Side-chain swaps in an antibody against a bacterial PIN domain protein

The starting design was an antibody Fv that met its target, a bacterial PIN domain-containing protein, with loops from both chains. All structures and outcomes here were computed, not measured.

Target: MIVVDTNIIAYLLIPGKKTAEAEKVFKRDSQWSSSRLWRSEFRNVLINYLRHEYIDLIQAFDIMNKAELLMKGREFEVPSPAILSTSFNSKCNAYDCEFVVLAKELGVKLITTDKLVLREFPAASISIDAYLSNN

Starting design: VH: EVKLEESGGGLVQPGGSLKLSCAASGFIAKKYEMSWVRQTPDKRLELVAATYPFIDEYYYPDSVKGRFTISRDRAKNTLYLQMSSLKSEDTAMYYCTRSSSFHPSRFDYWGQGTLVTVSA VL: DIVMTQSQKFMSTSVGDRVTVTCKASQNILNFNAWYQQKPGQSPKGLIYSAIYRLSGVPDRFIGSGSGTDFTLTISNVQSGDLAEYFCQQNSMRLKTFGAGTKLELK

Folding the sequences together gives this model.
């Protein structure tokens, strides 16, 4: 089981340059967990695609449904004191720290491409490349 | 009504080339994941190429990568599969498919197929 | 690649029976399983998506189940029109892969 942030979910479900890497992560461990914050962030990703006319509204509903099916049963509420404490004692914002705190509480790694998170939380987070290089 | 019509199949020698066409009607092909799926004589189904909405990148499994090229003509709403360096194991019925908007997806619509036979 | 294994190549049945077609994935694919029906001389036709949901126009007697690695298609009250080949699929990745198929035949 691994924790993923919203970007990793988007890389898997919205074909693009990082989809191959996200698929390798899924192939290694399909048990993806995340903070429920991912829903709000993913909706905002879809709104950006809608406003740039990359997709229509029916397509956006379909993608969101697929993301919800991917994450079903592995979405967590993260306690505010832990988020506030972790964010305050680092350079990362509260949004990123939701995923970091979840990974720490579950005793697993957060897979992320966020360079600041990787630098601030090297014990709790791992890049895609480093994760795939571990045997 | 969604309709997919494949053409361009035929008999070709090993090492030869062939170009398949899929005429799409009843929808705008660029807005959907479109794929080529083949069925070999033993009934096995294999994805061989896919396109995705709004991006210029394509997907190929390793079995055909470098030999097959998917492309499209937006004006004609037509999808193509250029096949080169053909092998006997490429003998199959080739289907054009339309999927849902994004991966992971299912193949919602299938054409009737066009037969490709690679034989000396 | 994610391998989908249908261990039964053929299954014999009678009209009115209940049959279960099985499929095993080489790794956990969550609920990203689909089922297709193919009658002789026809293109494949979708039956089930996301392991359990029927496509529009598919009769209630077709029931998909499973998650993770083990998936089933159950056909209750088999009709003569159900005598076809059934393929399972994973669609968790851009590389979609299919089982080898299970042919449902009349006893």
């Amino acid at each position: 089981m691994i924790v993923v942030d919203t970007n990793i979910i988007a890389y898997l479900l919205i074909p693009g340059k990082k989809t191959a890497e996200a698929e390798k992560v899924f192939k290694r461990d399909s048990q993806w967990s995340s903070s429920r914050l991912w829903r709000s962030e993913f909706r905002n990703v879809l709104i950006n695609y809608l406003r740039h006319e990359y997709i229509d509204l029916i397509q956006a509903f379909d993608i969101m449904n697929k993301a919800e099916l991917l994450m079903k049963g592995r979405e967590f509420e993260v306690p505010s004191p832990a988020i506030l404490s972790t964010s305050f004692n680092s350079k990362c914002n509260a949004y990123d720290c939701e995923f970091v705190v979840l990974a720490k509480e579950l005793g697993v790694k957060l897979i992320t491409t966020d360079k600041l998170v990787l630098r601030e939380f090297p014990a709790a987070s791992i890049s895609i490349d480093a994760y795939l290089s571990n045997n | 009504e969604v309709k997919l019509e494949e053409s361009g199949g035929g008999l070709v020698q090993p090492g030869g080339s062939l170009k398949l066409s899929c005429a799409a009607s009843g929808f705008i092909a660029k807005k959907y994941e479109m794929s080529w799926v083949r069925q070999t004589p033993d009934k096995r189904l294999e994805l061989v190429a896919a396109t995705y909405p709004f991006i210029d990148e394509y997907y190929y499994p390793d079995s055909v990568k470098g030999r097959f090229t998917i492309s499209r003509d937006r004006a004609k709403n037509t999808l193509y599969l250029q096949m080169s360096s053909l092998k006997s194991e490429d003998t199959a019925m080739y289907y054009c498919t339309r999927s849902s908007s994004f991966h992971p997806s299912r193949f919602d619509y299938w054409g009737q197929g066009t037969l490709v036979t690679v034989s000396a | 690649d994610i391998v989908m294994t249908q261990s039964q190549k053929f299954m014999s049945t009678s009209v009115g029976d209940r049959v279960t077609v099985t499929c095993k994935a080489s790794q956990n694919i969550l609920n990203f399983n689909a089922w297709y029906q193919q009658k002789p001389g026809q293109s494949p036709k979708g039956l089930i998506y996301s392991a359990i949901y029927r496509l529009s126009g598919v009769p209630d007697r077709f029931i998909g189940s499973g998650s993770g690695t083990d998936f089933t298609l159950t056909i209750s009250n088999v009709q003569s029109g159900d005598l076809a080949e059934y393929f399972c699929q994973q669609n968790s990745m851009r590389l979609k892969t299919f089982g080898a198929g299970t042919k449902l035949e009349l006893k």

Residues are numbered sequentially along each chain, with the antibody's marked VH or VL. VH lay against the target's I14, P15, Y49, Y54 and I55, while VL covered a helical surface around E23, F26, K27, L69 and L70. Each design was built on the template, meaning the best design so far, and compared with it.

The first design was VH F54I + VL N31V + VL R94T. VH F54 had rested against target I14, Y49, Y54 and I55, VL N31 had hydrogen-bonded to target L69's backbone, and VL R94 had touched target T19 and held E23 by a salt bridge and a backbone hydrogen bond. The predicted effect was neutral, so the template stayed. The isoleucine kept all but Y54, the valine still touched L69, and the threonine hydrogen-bonded to E23. These smaller residues apparently preserved enough of the fit.

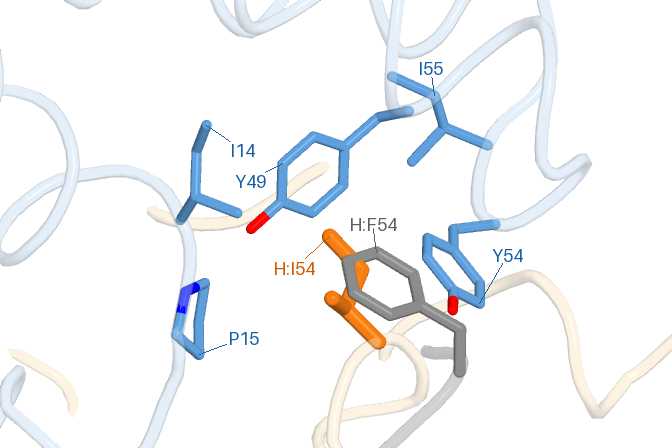
VH F54I beside target I14, P15, Y49, Y54 and I55, with the old side chain gray, the new one orange and target residues blue. In every panel, a dashed line is a polar contact in that particular model; the discussion ignores those that don't recur across predictions.

Next came VH F102L + VH P104L + VL N28I. VH F102 had touched target P15 and I63, VH P104 had no consistent partner, and VL N28 had hydrogen-bonded to target S30 and Q31. The predicted effect was strongly negative, and no reliable binding arrangement emerged. Losing a ring, a loop-stiffening proline or a polar side chain could each have contributed.

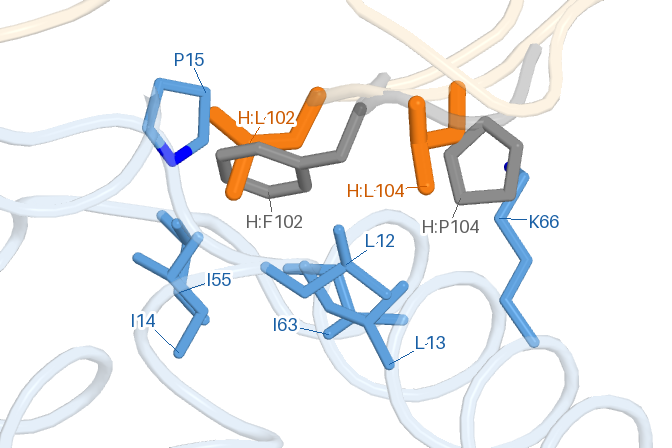
VH F102L + VH P104L near target I14, P15, I63 and K66.

VL R94Q alone replaced the arginine that met target T19 and E23. This had a large negative predicted effect, leaving the complex's geometry uncertain. Lost charge is an incomplete explanation, since uncharged threonine had been tolerated alongside other swaps. Side-chain shape may also matter.

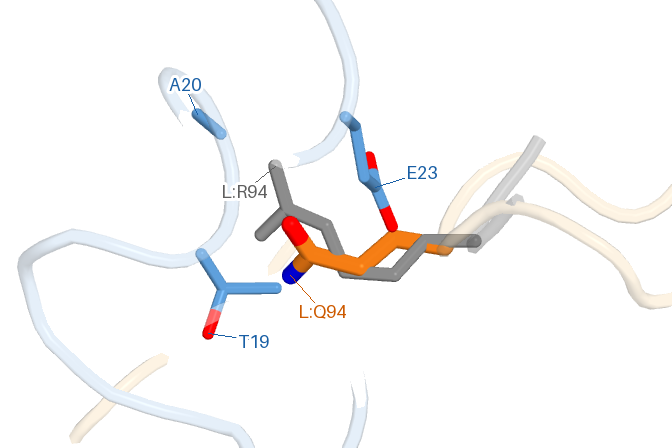
VL R94Q near target T19, A20 and E23.

In VH I55S + VL I29L, the VH isoleucine had leaned on target P15, while the VL one had no lasting target contact. The prediction was negative. Neither new residue engaged the target consistently. Serine was probably too small to cover the surface there, though the VL swap could have altered its loop.

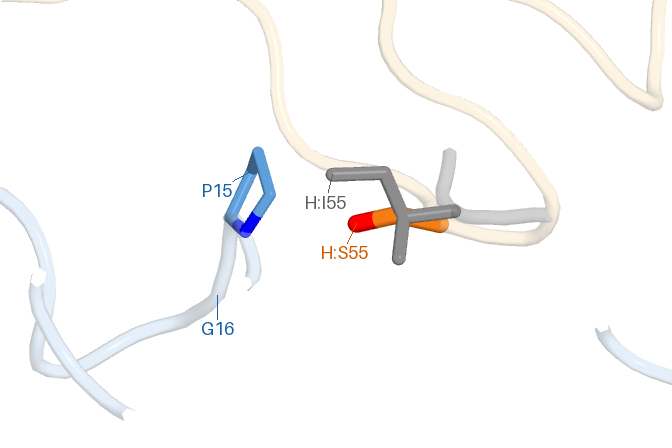
VH I55S near target P15 and G16.

VH F54Y + VL Q27R + VL S50R changed the ring lying by target I14 and Y49, a glutamine hydrogen-bonded to target K27's backbone, and a serine grazing target L69. The predicted effect was sharply negative, with no dependable placement of the antibody. A hydroxyl in a greasy patch, a positive charge near K27 and extra bulk near L69 were all plausible causes.

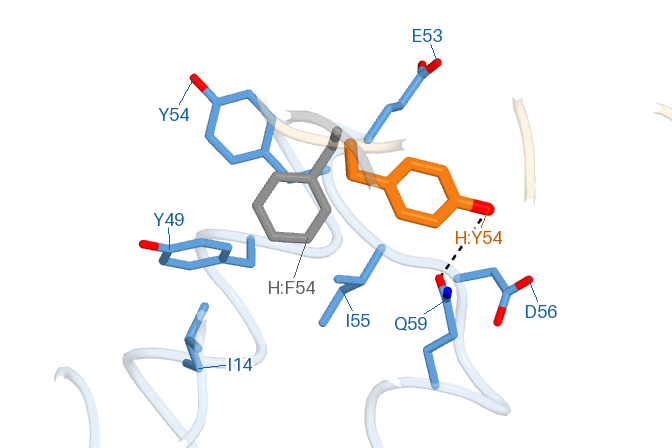
VH F54Y among target I14, Y49, Y54 and I55.

Another design combined VH Y52N + VH S105F + VL F32Y, whose original residues had touched target P15, K66 (faintly) and L70, respectively. Its predicted effect was heavily negative, and its position on the target could not be established. Removing the ring from P15, crowding K66 or bringing a hydroxyl toward L70 might have been responsible.

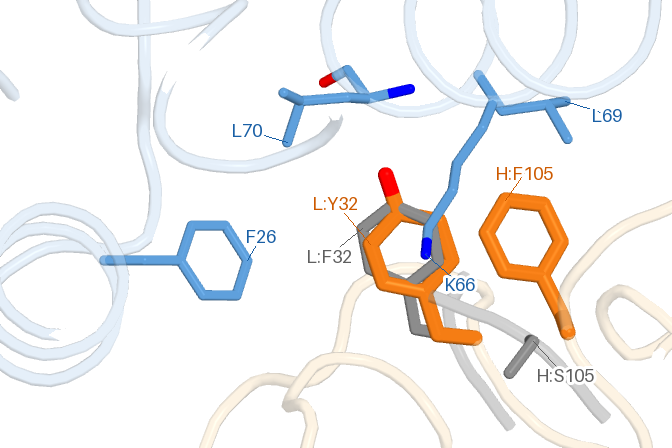
VL F32Y + VH S105F near target F26, K66, L69 and L70.

VL R94N again exchanged the partner of target T19 and E23. The predicted effect was negative. The antibody sat differently, with the asparagine against target D56 and I58 and a backbone hydrogen bond to D56. That shift suggests this position helped set the antibody's orientation.

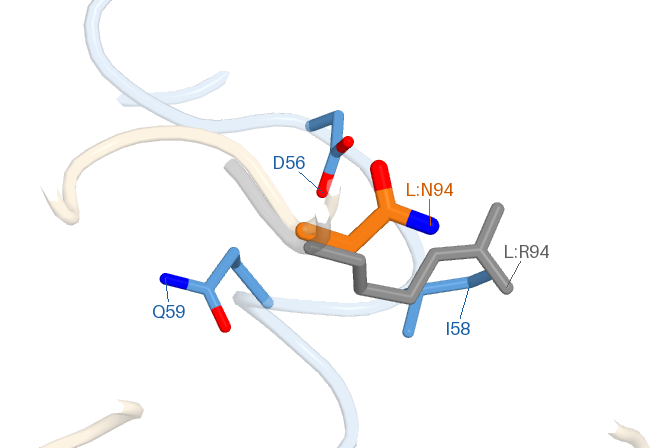
VL R94N with target D56, I58 and Q59, the two antibody models superimposed.

VH I55Y + VH Y58T altered the isoleucine on target P15 and a tyrosine with no regular partner. The pair had a positive predicted effect and became the template. The new tyrosine reached target Y54, while the threonine made no stable contact. A large ring plausibly covered more surface, consistent with the earlier serine result, but neither swap was tested alone.

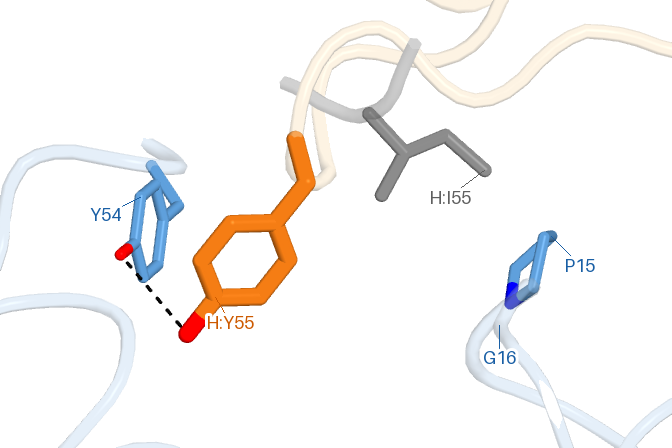
VH I55Y near target P15, G16 and Y54.

VH S101R + VL L30I followed. In this template VH S101 only brushed target D62, and VL L30 touched target F26, S30 and R74. The predicted effect came out negative. The arginine formed a salt bridge with target D56 and touched I58, while the isoleucine lost R74. Branching closer to the backbone may have spoiled the leucine's fit, and the new salt bridge was no guarantee of improvement.

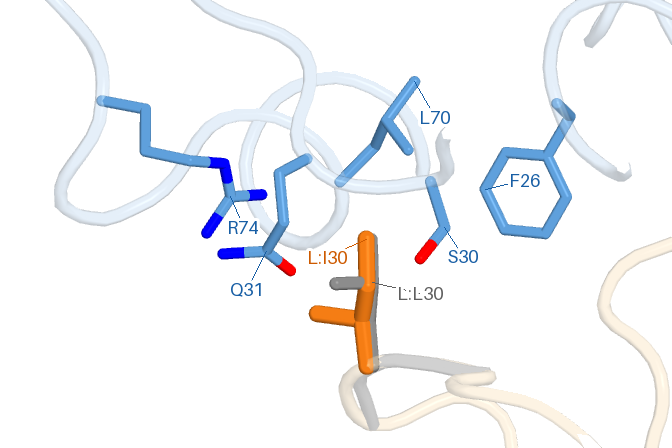
VL L30I near target F26, S30, L70 and R74.

In VH F54I + VL M93D + VL R94D, VH F54 had contacted target I14, P15, Y49, I55 and I63, VL M93 had lain along target E23 and K27, and VL R94 had paired with E23. Here the predicted effect was severely negative, and no trustworthy complex resulted. Repulsion between the two aspartates and E23 was the likeliest reason, since the VH swap had appeared in a neutral design.

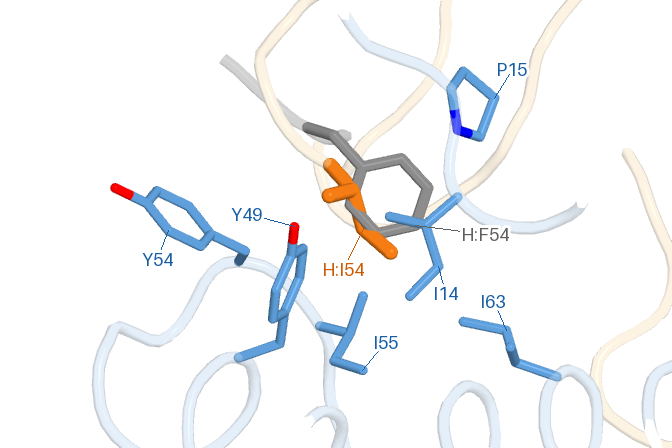
VH F54I superimposed on the template complex, near target I14, P15, Y49, I55 and I63.

The single swap VL S92I replaced a serine touching target F26. Its predicted effect was positive, and it was carried into the template. The isoleucine also lay against F26, where a larger hydrocarbon side chain probably suited the aromatic ring better. Nearby, VL F32 gave up target F26 and gained L69, and VL L30 lost target S30.

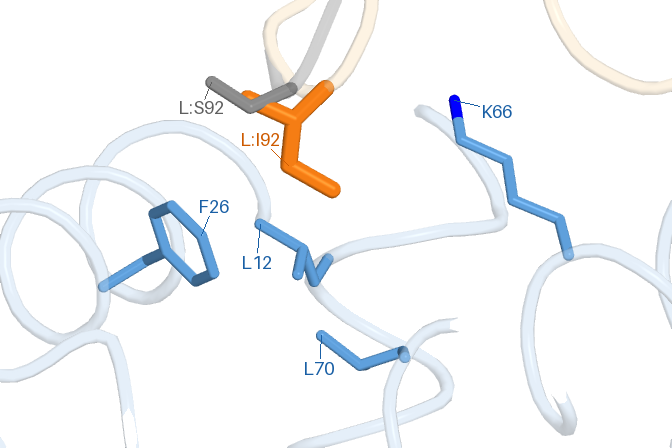
VL S92I among target L12, F26, K66 and L70.

VH H103Y + VL Q27H + VL S50D changed residues that had, in order, skimmed target D62, rested on K27 and skimmed L69. The predicted effect was essentially nil, and the template was retained. The tyrosine met target F61 and made a backbone hydrogen bond to D62, the histidine kept K27, and the aspartate settled against L69. VL N28 and VL L30 gained target S30, and VL I92 reached target L12. Why these additions brought no benefit was unclear.

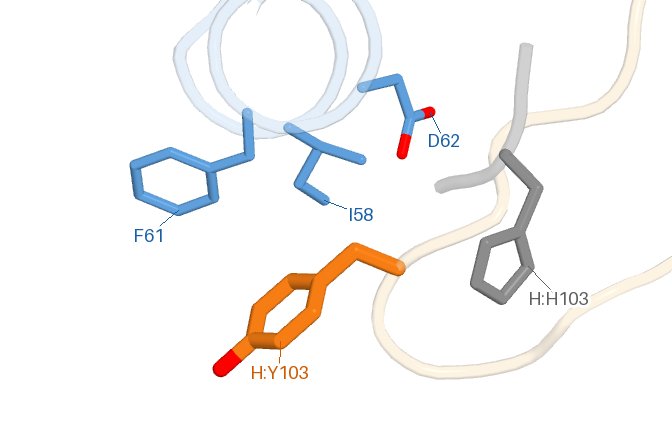
VH H103Y with target I58, F61 and D62, the two antibody models superimposed.

Then came VH K31R + VH F54I + VL S50A. VH K31 had made a backbone hydrogen bond to target Q59, VH F54 had occupied the patch around target I14, Y49 and I55, and VL S50 had scarcely reached target L69. The prediction was positive, making this the template. The arginine formed a salt bridge and a hydrogen bond with target E53 and lay along Y54 and I55. The isoleucine touched target I14, Y49, Y54 and I55, and the alanine met L69. VH Y55 left target Y54 for I14, G16 and a hydrogen bond with Y49, perhaps using room freed by its smaller neighbor. No single swap could be credited.

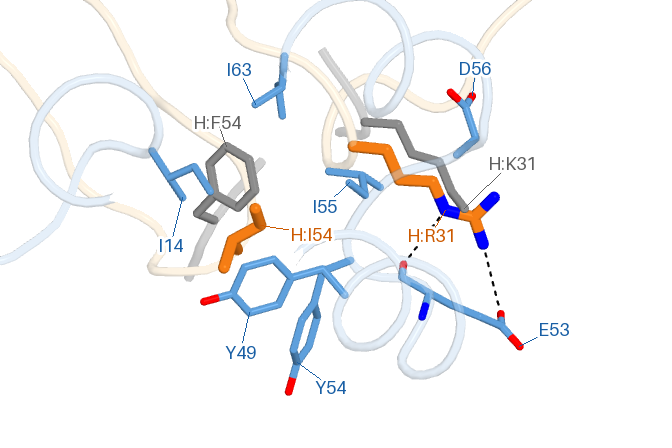
VH F54I + VH K31R near target I14, Y49, E53, Y54 and I55.

VH S101R + VL Q27E replaced a serine just reaching target D62 and a glutamine against target K27. The predicted effect was neutral, and neither swap was kept. The arginine made a backbone hydrogen bond to D62, and the glutamate hardly met K27. Neither new charge formed a salt bridge, which may explain the lack of gain.

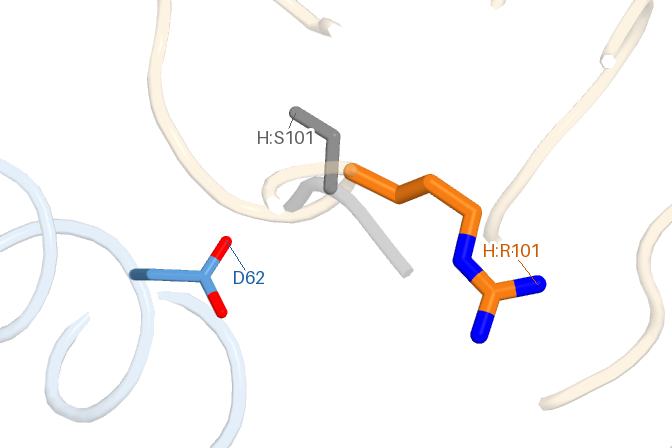
VH S101R beside target D62.

The best design overall carried VH K31R + VH F54I + VH I55Y + VH Y58T + VL S50A + VL S92I. Its interface was modelled with confidence, and its predicted effect relative to the start was strongly positive.

Final design: VH: EVKLEESGGGLVQPGGSLKLSCAASGFIAKRYEMSWVRQTPDKRLELVAATYPIYDETYYPDSVKGRFTISRDRAKNTLYLQMSSLKSEDTAMYYCTRSSSFHPSRFDYWGQGTLVTVSA VL: DIVMTQSQKFMSTSVGDRVTVTCKASQNILNFNAWYQQKPGQSPKGLIYAAIYRLSGVPDRFIGSGSGTDFTLTISNVQSGDLAEYFCQQNIMRLKTFGAGTKLELK

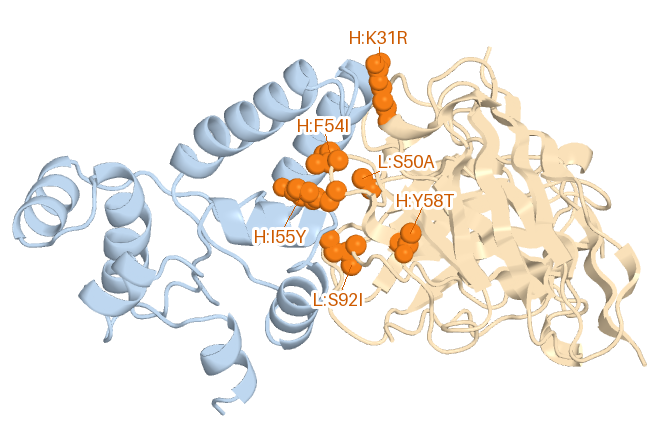
The whole final complex, with the target pale blue, the antibody pale orange and side chains that differ from the start as orange spheres.

For this target, the predictions favor hydrophobic cover on two patches. Around target I14, P15, Y49, Y54 and I55, they favor isoleucine at VH 54 between tyrosines at VH 52 and VH 55. Around target F26, L69 and L70, they favor isoleucine at VL 92, the best-isolated gain, with VL L30, VL F32 and a small residue at VL 50. VH F102 completed the cover over target D62, K66 and L69. At the edges, they favor arginines at VH 31 and VL 94, facing target E53 and E23.

They argue against glutamine or asparagine at VL 94. Less certainly, because the swaps came in groups, they disfavor acids near target E23, a small polar residue at VH 55, and added hydroxyls on the rings at VH 54 and VL 32. Extra contacts alone, including those from arginine at VH 101, did not ensure stronger predicted binding.